# Reading one face of a DUF4332 protein through the mutations tried against it

Let's begin with the surface itself. Our target is a bacterial DUF4332 domain-containing protein, and the binder covers a patch of helices near the end of the chain, along with a loop beside them. Much of that patch is greasy: isoleucine, leucine, valine, alanine and one exposed phenylalanine. Charged residues sit around it, an aspartate and a lysine among them, and the loop offers its backbone.

The target sequence is: MKTAKIVLSTALVMSTFLTACSSPNLPTNSNGVVAEQKIANTENTEMSANEVAEINKLIASSNIKADNTFSVMSDLQGKDIQTDLLLQNPKAANRAKFWGLKTADKLLNAGTSPTKRWFLTRKLGGLFPSQAFKSDVLFWLTRADLLRIKGVSLDDSYLLAAVGVNNVAVLAASNNIISQASLLVDLGAVAFTTGRPMPSLSEIKSWTSEATRTANVLY

The binder is a small protein of 64 residues, mostly two helices joined by a short loop. Its starting sequence is: MSYWDDLSARERLERFRENLDEMAEEIAVAYPGMTPDERDAILAAFRRAERLMDRFTREVDRRR

This is the structural model for those sequences.
Amino acid sequence: MKTAKIVLSTALVMSTFLTACSSPNLPTNSNGVVAEQKIANTENTEMSANEVAEINKLIASSNIKADNTFSVMSDLQGKDIQTDLLLQNPKAANRAKFWGLKTADKLLNAGTSPTKRWFLTRKLGGLFPSQAFKSDVLFWLTRADLLRIKGVSLDDSYLLAAVGVNNVAVLAASNNIISQASLLVDLGAVAFTTGRPMPSLSEIKSWTSEATRTANVLY
Amino acid sequence: MSYWDDLSARERLERFRENLDEMAEEIAVAYPGMTPDERDAILAAFRRAERLMDRFTREVDRRR
Repeated sequence: MKTAKIVLSTALVMSTFLTACSSPNLPTNSNGVVAEQKIANTENTEMSANEVAEINKLIASSNIKADNTFSVMSDLQGKDIQTDLLLQNPKAANRAKFWGLKTADKLLNAGTSPTKRWFLTRKLGGLFPSQAFKSDVLFWLTRADLLRIKGVSLDDSYLLAAVGVNNVAVLAASNNIISQASLLVDLGAVAFTTGRPMPSLSEIKSWTSEATRTANVLY
Repeated sequence: MSYWDDLSARERLERFRENLDEMAEEIAVAYPGMTPDERDAILAAFRRAERLMDRFTREVDRRR
């Protein structure tokens, strides 16, 4: 134990010697600048009757069953978090409201599978969503999924999604000291550059442990 | 950089360093029992952390 501490401390000191600095890239998702432009502008939020009709026609032809048998929310924090806080996209947030997806639990239920996400993406982004918008939807769903974990805040859900924790199963698989160390480094870097609170090691250990007891629902 | 002043950024840099020190204390206990692959992974994480600390330190110092 004391010998291991000395060895690791020596390695850490050697690592703190001046090394070649890389040009580090800010870990960001596809919508990494969206948070900086948080503006309460709601003037362009309406859906046309034609657009609604076309989306409903696509849904009717798809043979997608209404599937609410999967309970994501009975014991979860975050079920009442407003969807507009996740999306930070006023047009998509108002479209989510139109479709009855005002809270994180409803948004998550609407996008748990690739097929459901195909329709959700069009509900939020219109009939011809860009590839960038498709990535945004998955990012928002990842945040909603991770908010189910006890102790994960709204800011924490952003950090985790930004570093590639794509669902609860990935977080559960990180319940080991190697993965937790890597998360601490990566989450700290994103938190530093985005001005968000930095997670502690104890929080990360708690999240990964809680994730092992939480059903994965985002596929 | 999205959102801080120089004092806030320096405080966040110190928090990042403190978190890394706490991680190092935990790793020291686990390190002797790690496989060579696990040791390589953990040392890679520390090297990445050092590069990030160097970058962030220069960024904070440059904004003065």

Every shift in binding described here is a prediction, not a measurement, and the structures are computed too.

In the starting model, the binder's first helix runs along target residues I177, A181, L184, F192, M198 and L201. N19 on that helix hydrogen-bonds to the backbone of P199, and E26 forms a salt bridge with K205. On the second helix, R48 pairs with D186, while L52, F56 and V60 cover A189 and F192. M34, in the loop, touches I178, as do E38 and I42 on the second helix. For each variant, ask what the old side chain was doing and whether the new one can still do it.

## L13M, F16V, F46V and R55L

The first variant changes two residues on each helix: L13M and F16V on the first, F46V and R55L on the second. It ranks far worse than the starting design, which remains the current lead.

L13 rests on F192, and M13 still does. F16 touches G188 and M198, and so does V16, with a smaller side chain. F46 loses L8 and L12, near the start of the target chain, and V46 has only a slight contact with V185. R55, which had no steady partner, becomes a leucine against M47 and I55. The whole binder also settles in a different place. Trading the large aromatic F16 for valine may leave the patch less well filled, but four mutations came together and none can be singled out.

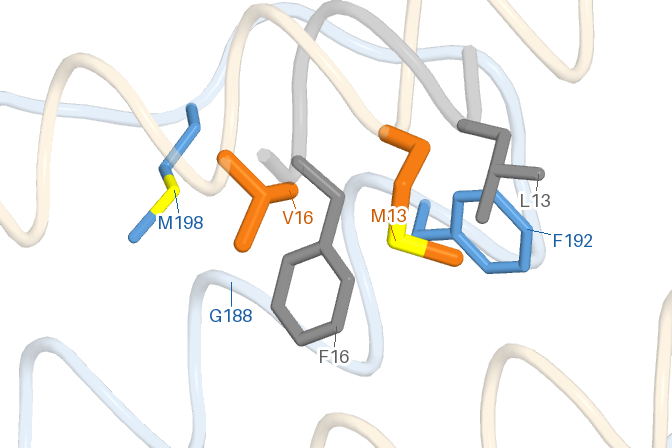
F16V and L13M in close-up beside target residues G188, F192 and M198, with the old side chains in gray, the new ones in orange and the target's residues in blue. In every panel, a dashed line is a polar contact in that particular model; only those that persist from model to model count as bonds in the text.

## A45S

Here is a single mutation on the second helix, A45S. This variant ranks better, so it becomes the current lead, and serine stays at position 45.

A45 makes only a slight contact with V185. S45 stays near V185 and also grazes S182, another small polar residue. The pose moves a little, and R48, one turn along the helix, now touches V185 as well. A likely reason is that a small hydroxyl suits the neighborhood of S182 without needing extra room.

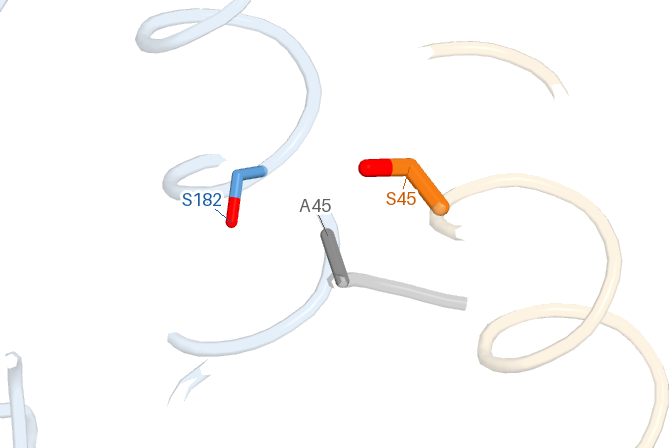
A45S in close-up, with target residue S182.

## M23I

Now the middle of the first helix, where M23 lies against A181 and L184. The mutation is M23I, and the calculation sees essentially no difference. The current lead stands.

I23 keeps both contacts and adds I177 and L201. Meanwhile its neighbor E26 gives up its own contact with L201. One hydrophobic side chain replaces another on a hydrophobic surface, so a level result is reasonable.

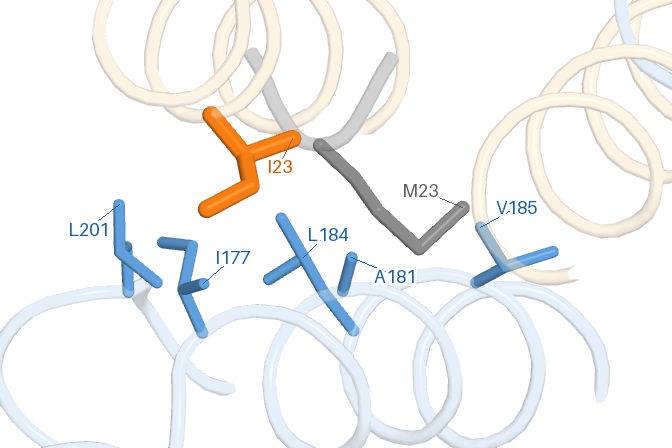
M23I in close-up, with target residues I177, A181, L184, V185 and L201.

## R12M, N19M, E26D and E38I

This variant carries three mutations on the first helix, R12M, N19M and E26D, and one on the second, E38I. It is strongly disfavored by the calculation, ranking far worse, and nothing is carried forward.

In the lead, R12 lies on F192 and G195; M12 only grazes F192. N19 touches L184 and hydrogen-bonds to the backbone of P199, whereas M19 turns to G188, F192 and M198 and has no such bond. E26 holds K205 in a salt bridge, and the shorter D26 loses it. I38 keeps the contact with I178. The binder again ends up placed differently. The loss of polar and charged partners probably matters, though the variant can't say which loss weighs most.

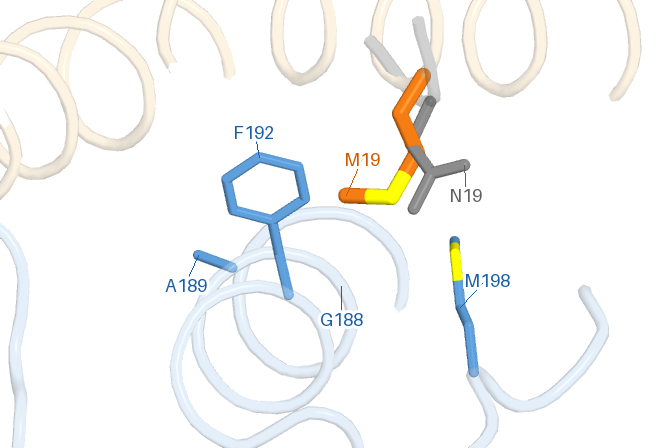
N19M in close-up, with target residues G188, A189, F192 and M198.

## A24F

Next to position 23 sits A24, which touches A4 near the start of the target chain. The mutation A24F puts a large aromatic ring there. The predicted ranking hardly moves, and the lead is unchanged.

F24 finds no steady partner on the target, and the pose shifts a little. So the small contact with A4 can go at no visible cost, and the added bulk earns nothing. The contacts give no fuller explanation.

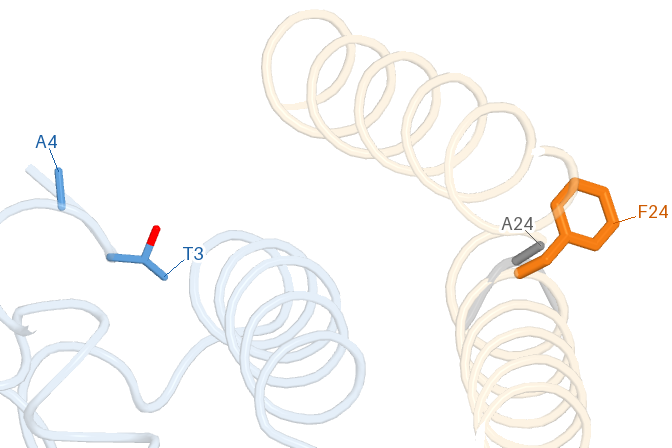
A24F in close-up, with target residues T3 and A4.

## E25A

One step further along the first helix, E25 has no steady contact with the target. E25A removes its charge and most of its side chain. The outcome is a tie, and the lead keeps its glutamate.

A25 has no steady contact either, though the pose adjusts somewhat. With no partner to lose, a neutral result makes sense.

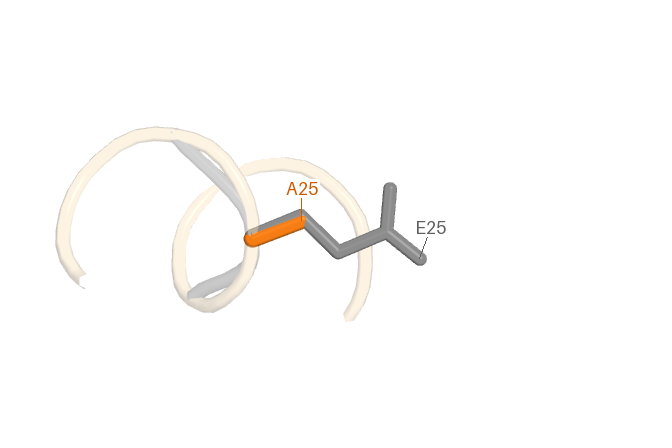
E25A in close-up, at a position with no target residue close enough to draw.

## R12G, E26D, E38Q and V60E

Position 12 returns here as R12G, together with E26D on the same helix and E38Q and V60E on the second. The variant ranks far worse, and the lead stays as it is.

The model finds no placement it can trust for this variant, so there are no new contacts to interpret. What we can list is what was at stake: R12 on F192 and G195, E26 bridged to K205, E38 against I178, and V60 lightly touching F192. Glycine has no side chain to replace arginine's, and V60E brings a charge toward a greasy ring. Either could contribute, but the mutations are not separated.

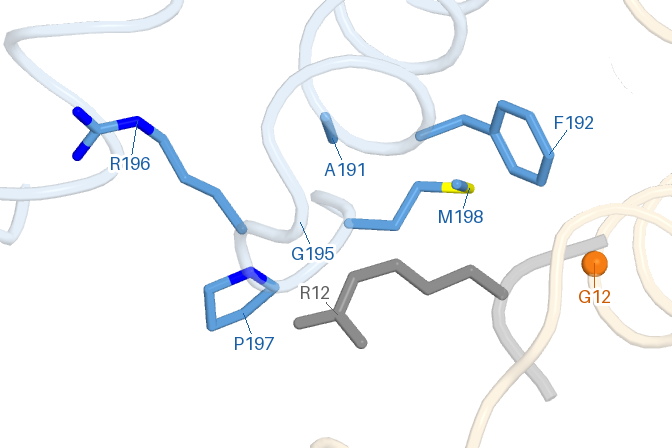
R12G in close-up, laid onto the earlier design's pose, with target residues A191, F192, G195, R196, P197 and M198.

## N19A, Y31F, R47E and E50Q

Two mutations fall on the first helix, N19A and Y31F, and two on the second, R47E and E50Q. Taken together, they leave the predicted ranking about where it was, and the lead is kept.

A19 loses the hydrogen bond to the backbone of P199 but stays on L184 and gains M198. Position 31 has no steady contact before or after. R47 gives up L12, and E50 gives up L8, both in the stretch near the start of the target chain. Elsewhere, R48 picks up a hydrogen bond to the backbone of S182. Small gains and losses may cancel here, so a level total doesn't prove that each mutation is harmless.

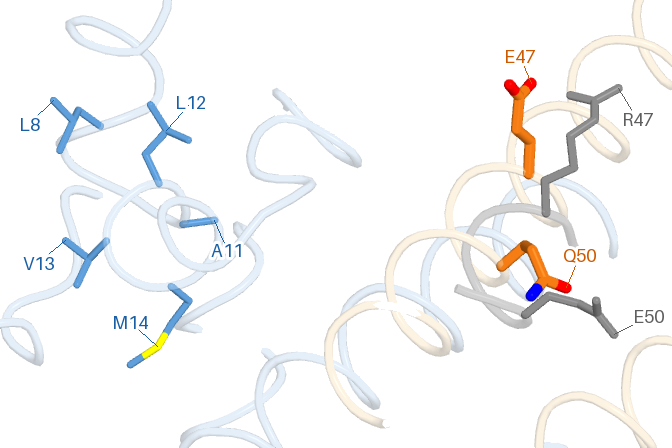
E50Q and R47E in close-up, with target residues L8, A11, L12, V13 and M14.

## L43F

L43, on the second helix, touches V7 in that same early stretch of the target. The mutation L43F enlarges the side chain and makes it aromatic. This one ranks level with the current lead, which carries on unchanged.

F43 has no steady contact, and the pose shifts. Losing V7 seems to cost little, much as losing A4 did at position 24.

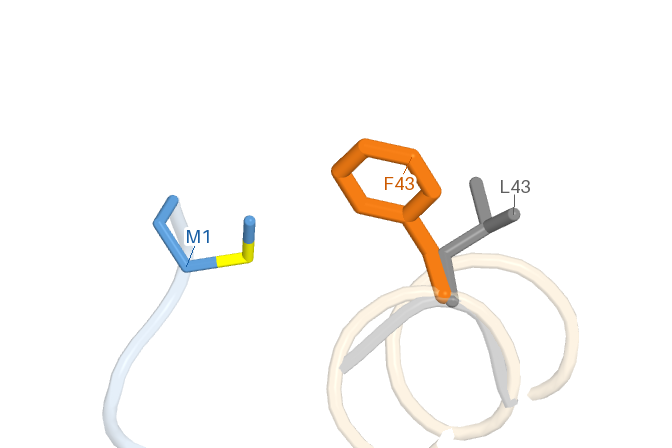
L43F in close-up, with target residue M1.

## R12H, M23I, E38D and F56E

The first helix takes R12H and M23I; the second takes E38D and F56E. The combination falls far behind in the predicted ranking, and the lead doesn't change.

Position 12 looks busy: H12 touches A191, F192, G195 and M198 and hydrogen-bonds to the backbone of R196. I23 keeps A181 and L184. But D38 drops I178, and M34 and I42 lose it too, while I27 and Y31 rearrange over I177 and I178. F56 had covered A189 and F192; E56 keeps only F192. A charged side chain against that greasy pair is a plausible weakness, though not an isolated one. Notice that extra contacts at one position don't rescue the whole.

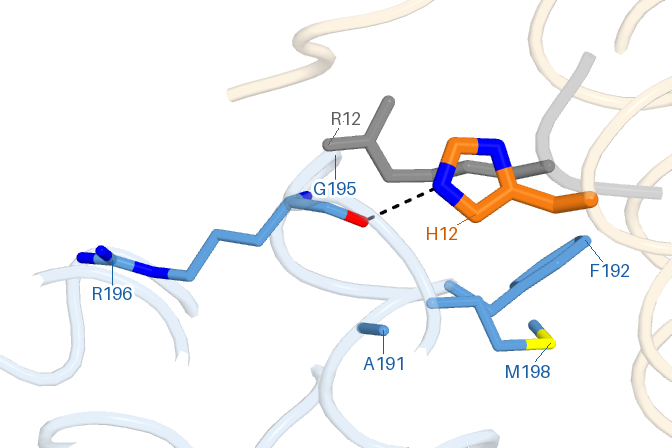
R12H in close-up, with target residues A191, F192, G195, R196 and M198.

## A9K, M23I, E25A and P36R

Three mutations sit on the first helix, A9K, M23I and E25A, and P36R is at the second. This variant is favored by the calculation: it ranks better and becomes the current lead, with all four mutations joining A45S.

K9 grazes F192, just as A9 did. I23 covers I177, A181, L184 and L201. Positions 25 and 36 have no steady contact before or after. We have already seen M23I and E25A alone, each with no clear effect, so the gain may come from A9K, from P36R or from the combination. The contacts don't settle it.

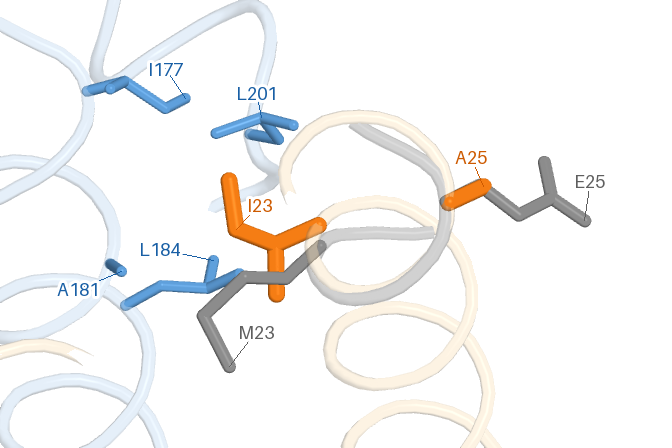
M23I and E25A in close-up, with target residues I177, A181, L184 and L201.

## F46L

Back to position 46 on the second helix, where F46 has no steady contact in the current lead. The mutation is F46L, and the prediction is a draw. The phenylalanine stays.

L46 finds no steady partner either. The pose shifts, and I23 and E26 both lose I177, yet the ranking holds. An aromatic ring doesn't appear to be needed here.

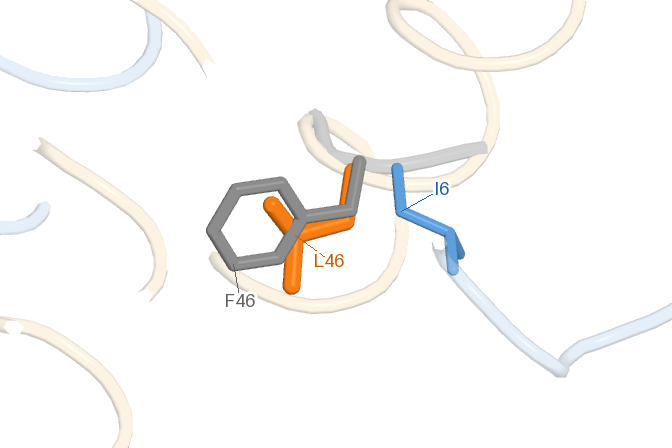
F46L in close-up, with target residue I6.

## R48K

R48 hydrogen-bonds to S182 and forms a salt bridge with D186. R48K keeps the positive charge on a different side chain. The ranking is about the same, and the lead retains arginine.

K48 holds the salt bridge and touches V185, but loses the bond to S182. The shared positive charge, facing D186, probably accounts for the tie.

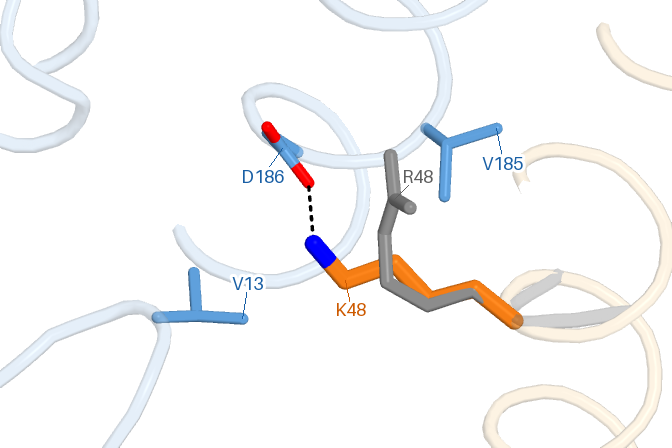
R48K in close-up, with target residues V13, V185 and D186.

## R15P

On the first helix, R15 only grazes M198. The mutation is R15P, and the variant ranks worse, so the lead is untouched.

P15 still grazes M198, so the direct contact explains little. Proline, however, fits poorly inside a helix, and the neighboring F16 loses V185. Strain in the helix is the likelier cause.

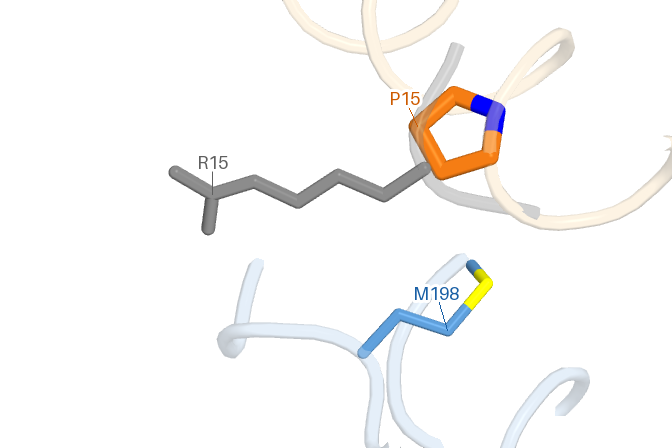
R15P in close-up, with target residue M198.

## K9L, I27F, A49G and F56R

The last variant pairs K9L and I27F on the first helix with A49G and F56R on the second. It ranks far worse, and the lead survives.

Once more the model gives no trustworthy placement, so the new contacts can't be read. In the lead, K9 grazes F192, I27 touches I177, A49 lies on V185, and F56 covers A189 and F192. Putting a charge in place of F56 is a reasonable suspect, but only one of four.

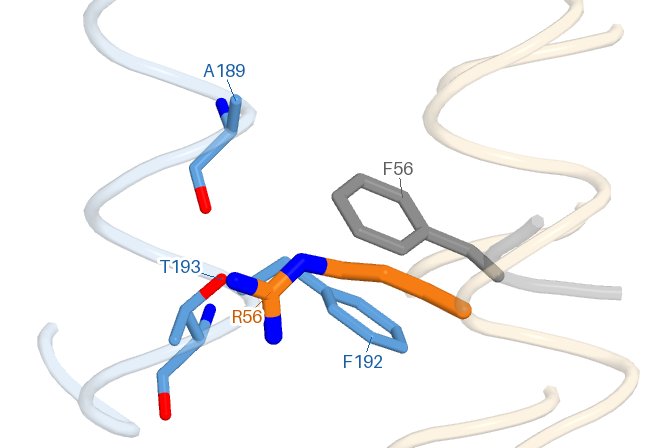
F56R in close-up, laid onto the earlier design's pose, with target residues A189, F192 and T193.

## The final design

The best design overall is the lead that carries A9K, M23I, E25A, P36R and A45S. It is predicted to rank better than the starting design: MSYWDDLSKRERLERFRENLDEIAAEIAVAYPGMTRDERDAILASFRRAERLMDRFTREVDRRR

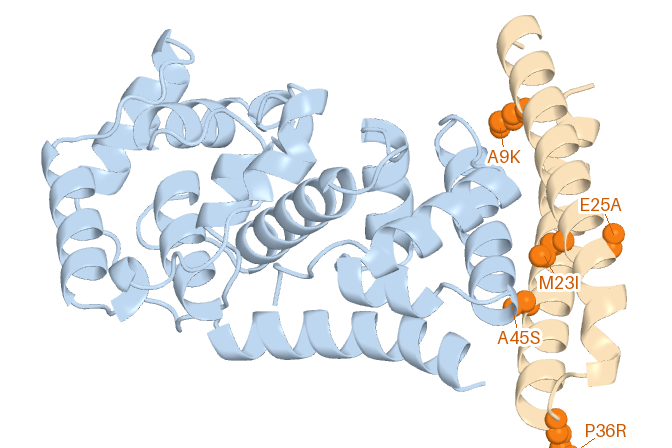
The whole final complex, with the target in pale blue, the binder in pale orange and the side chains that differ from the start shown as orange spheres.

## What this target wants from a binder

The predictions favor a greasy core with charged and polar contacts around it. Position 23 wants a hydrophobic side chain facing A181 and L184, and methionine and isoleucine serve about equally. At position 56, keep the aromatic ring over A189 and F192; both variants that put a charge there fall far behind, though always with other mutations. F16 is best left large for the same cautious reason.

Around that core, match the charges. Position 48 wants a positive side chain for D186, and arginine or lysine will do. Keep E26 for K205: the shorter aspartate appears only in variants that rank far worse, never alone. Keep R12 as well, since methionine, glycine and histidine all appear in such company. N19 is less clear, because alanine is tolerated in one mixed variant while methionine sits in a poor one.

At position 45, a small polar serine is the one single mutation predicted to help. Avoid proline within the first helix, at least at position 15. And don't spend much effort on the early stretch of the target chain: at positions 24 and 43, contacts there disappear with little predicted effect.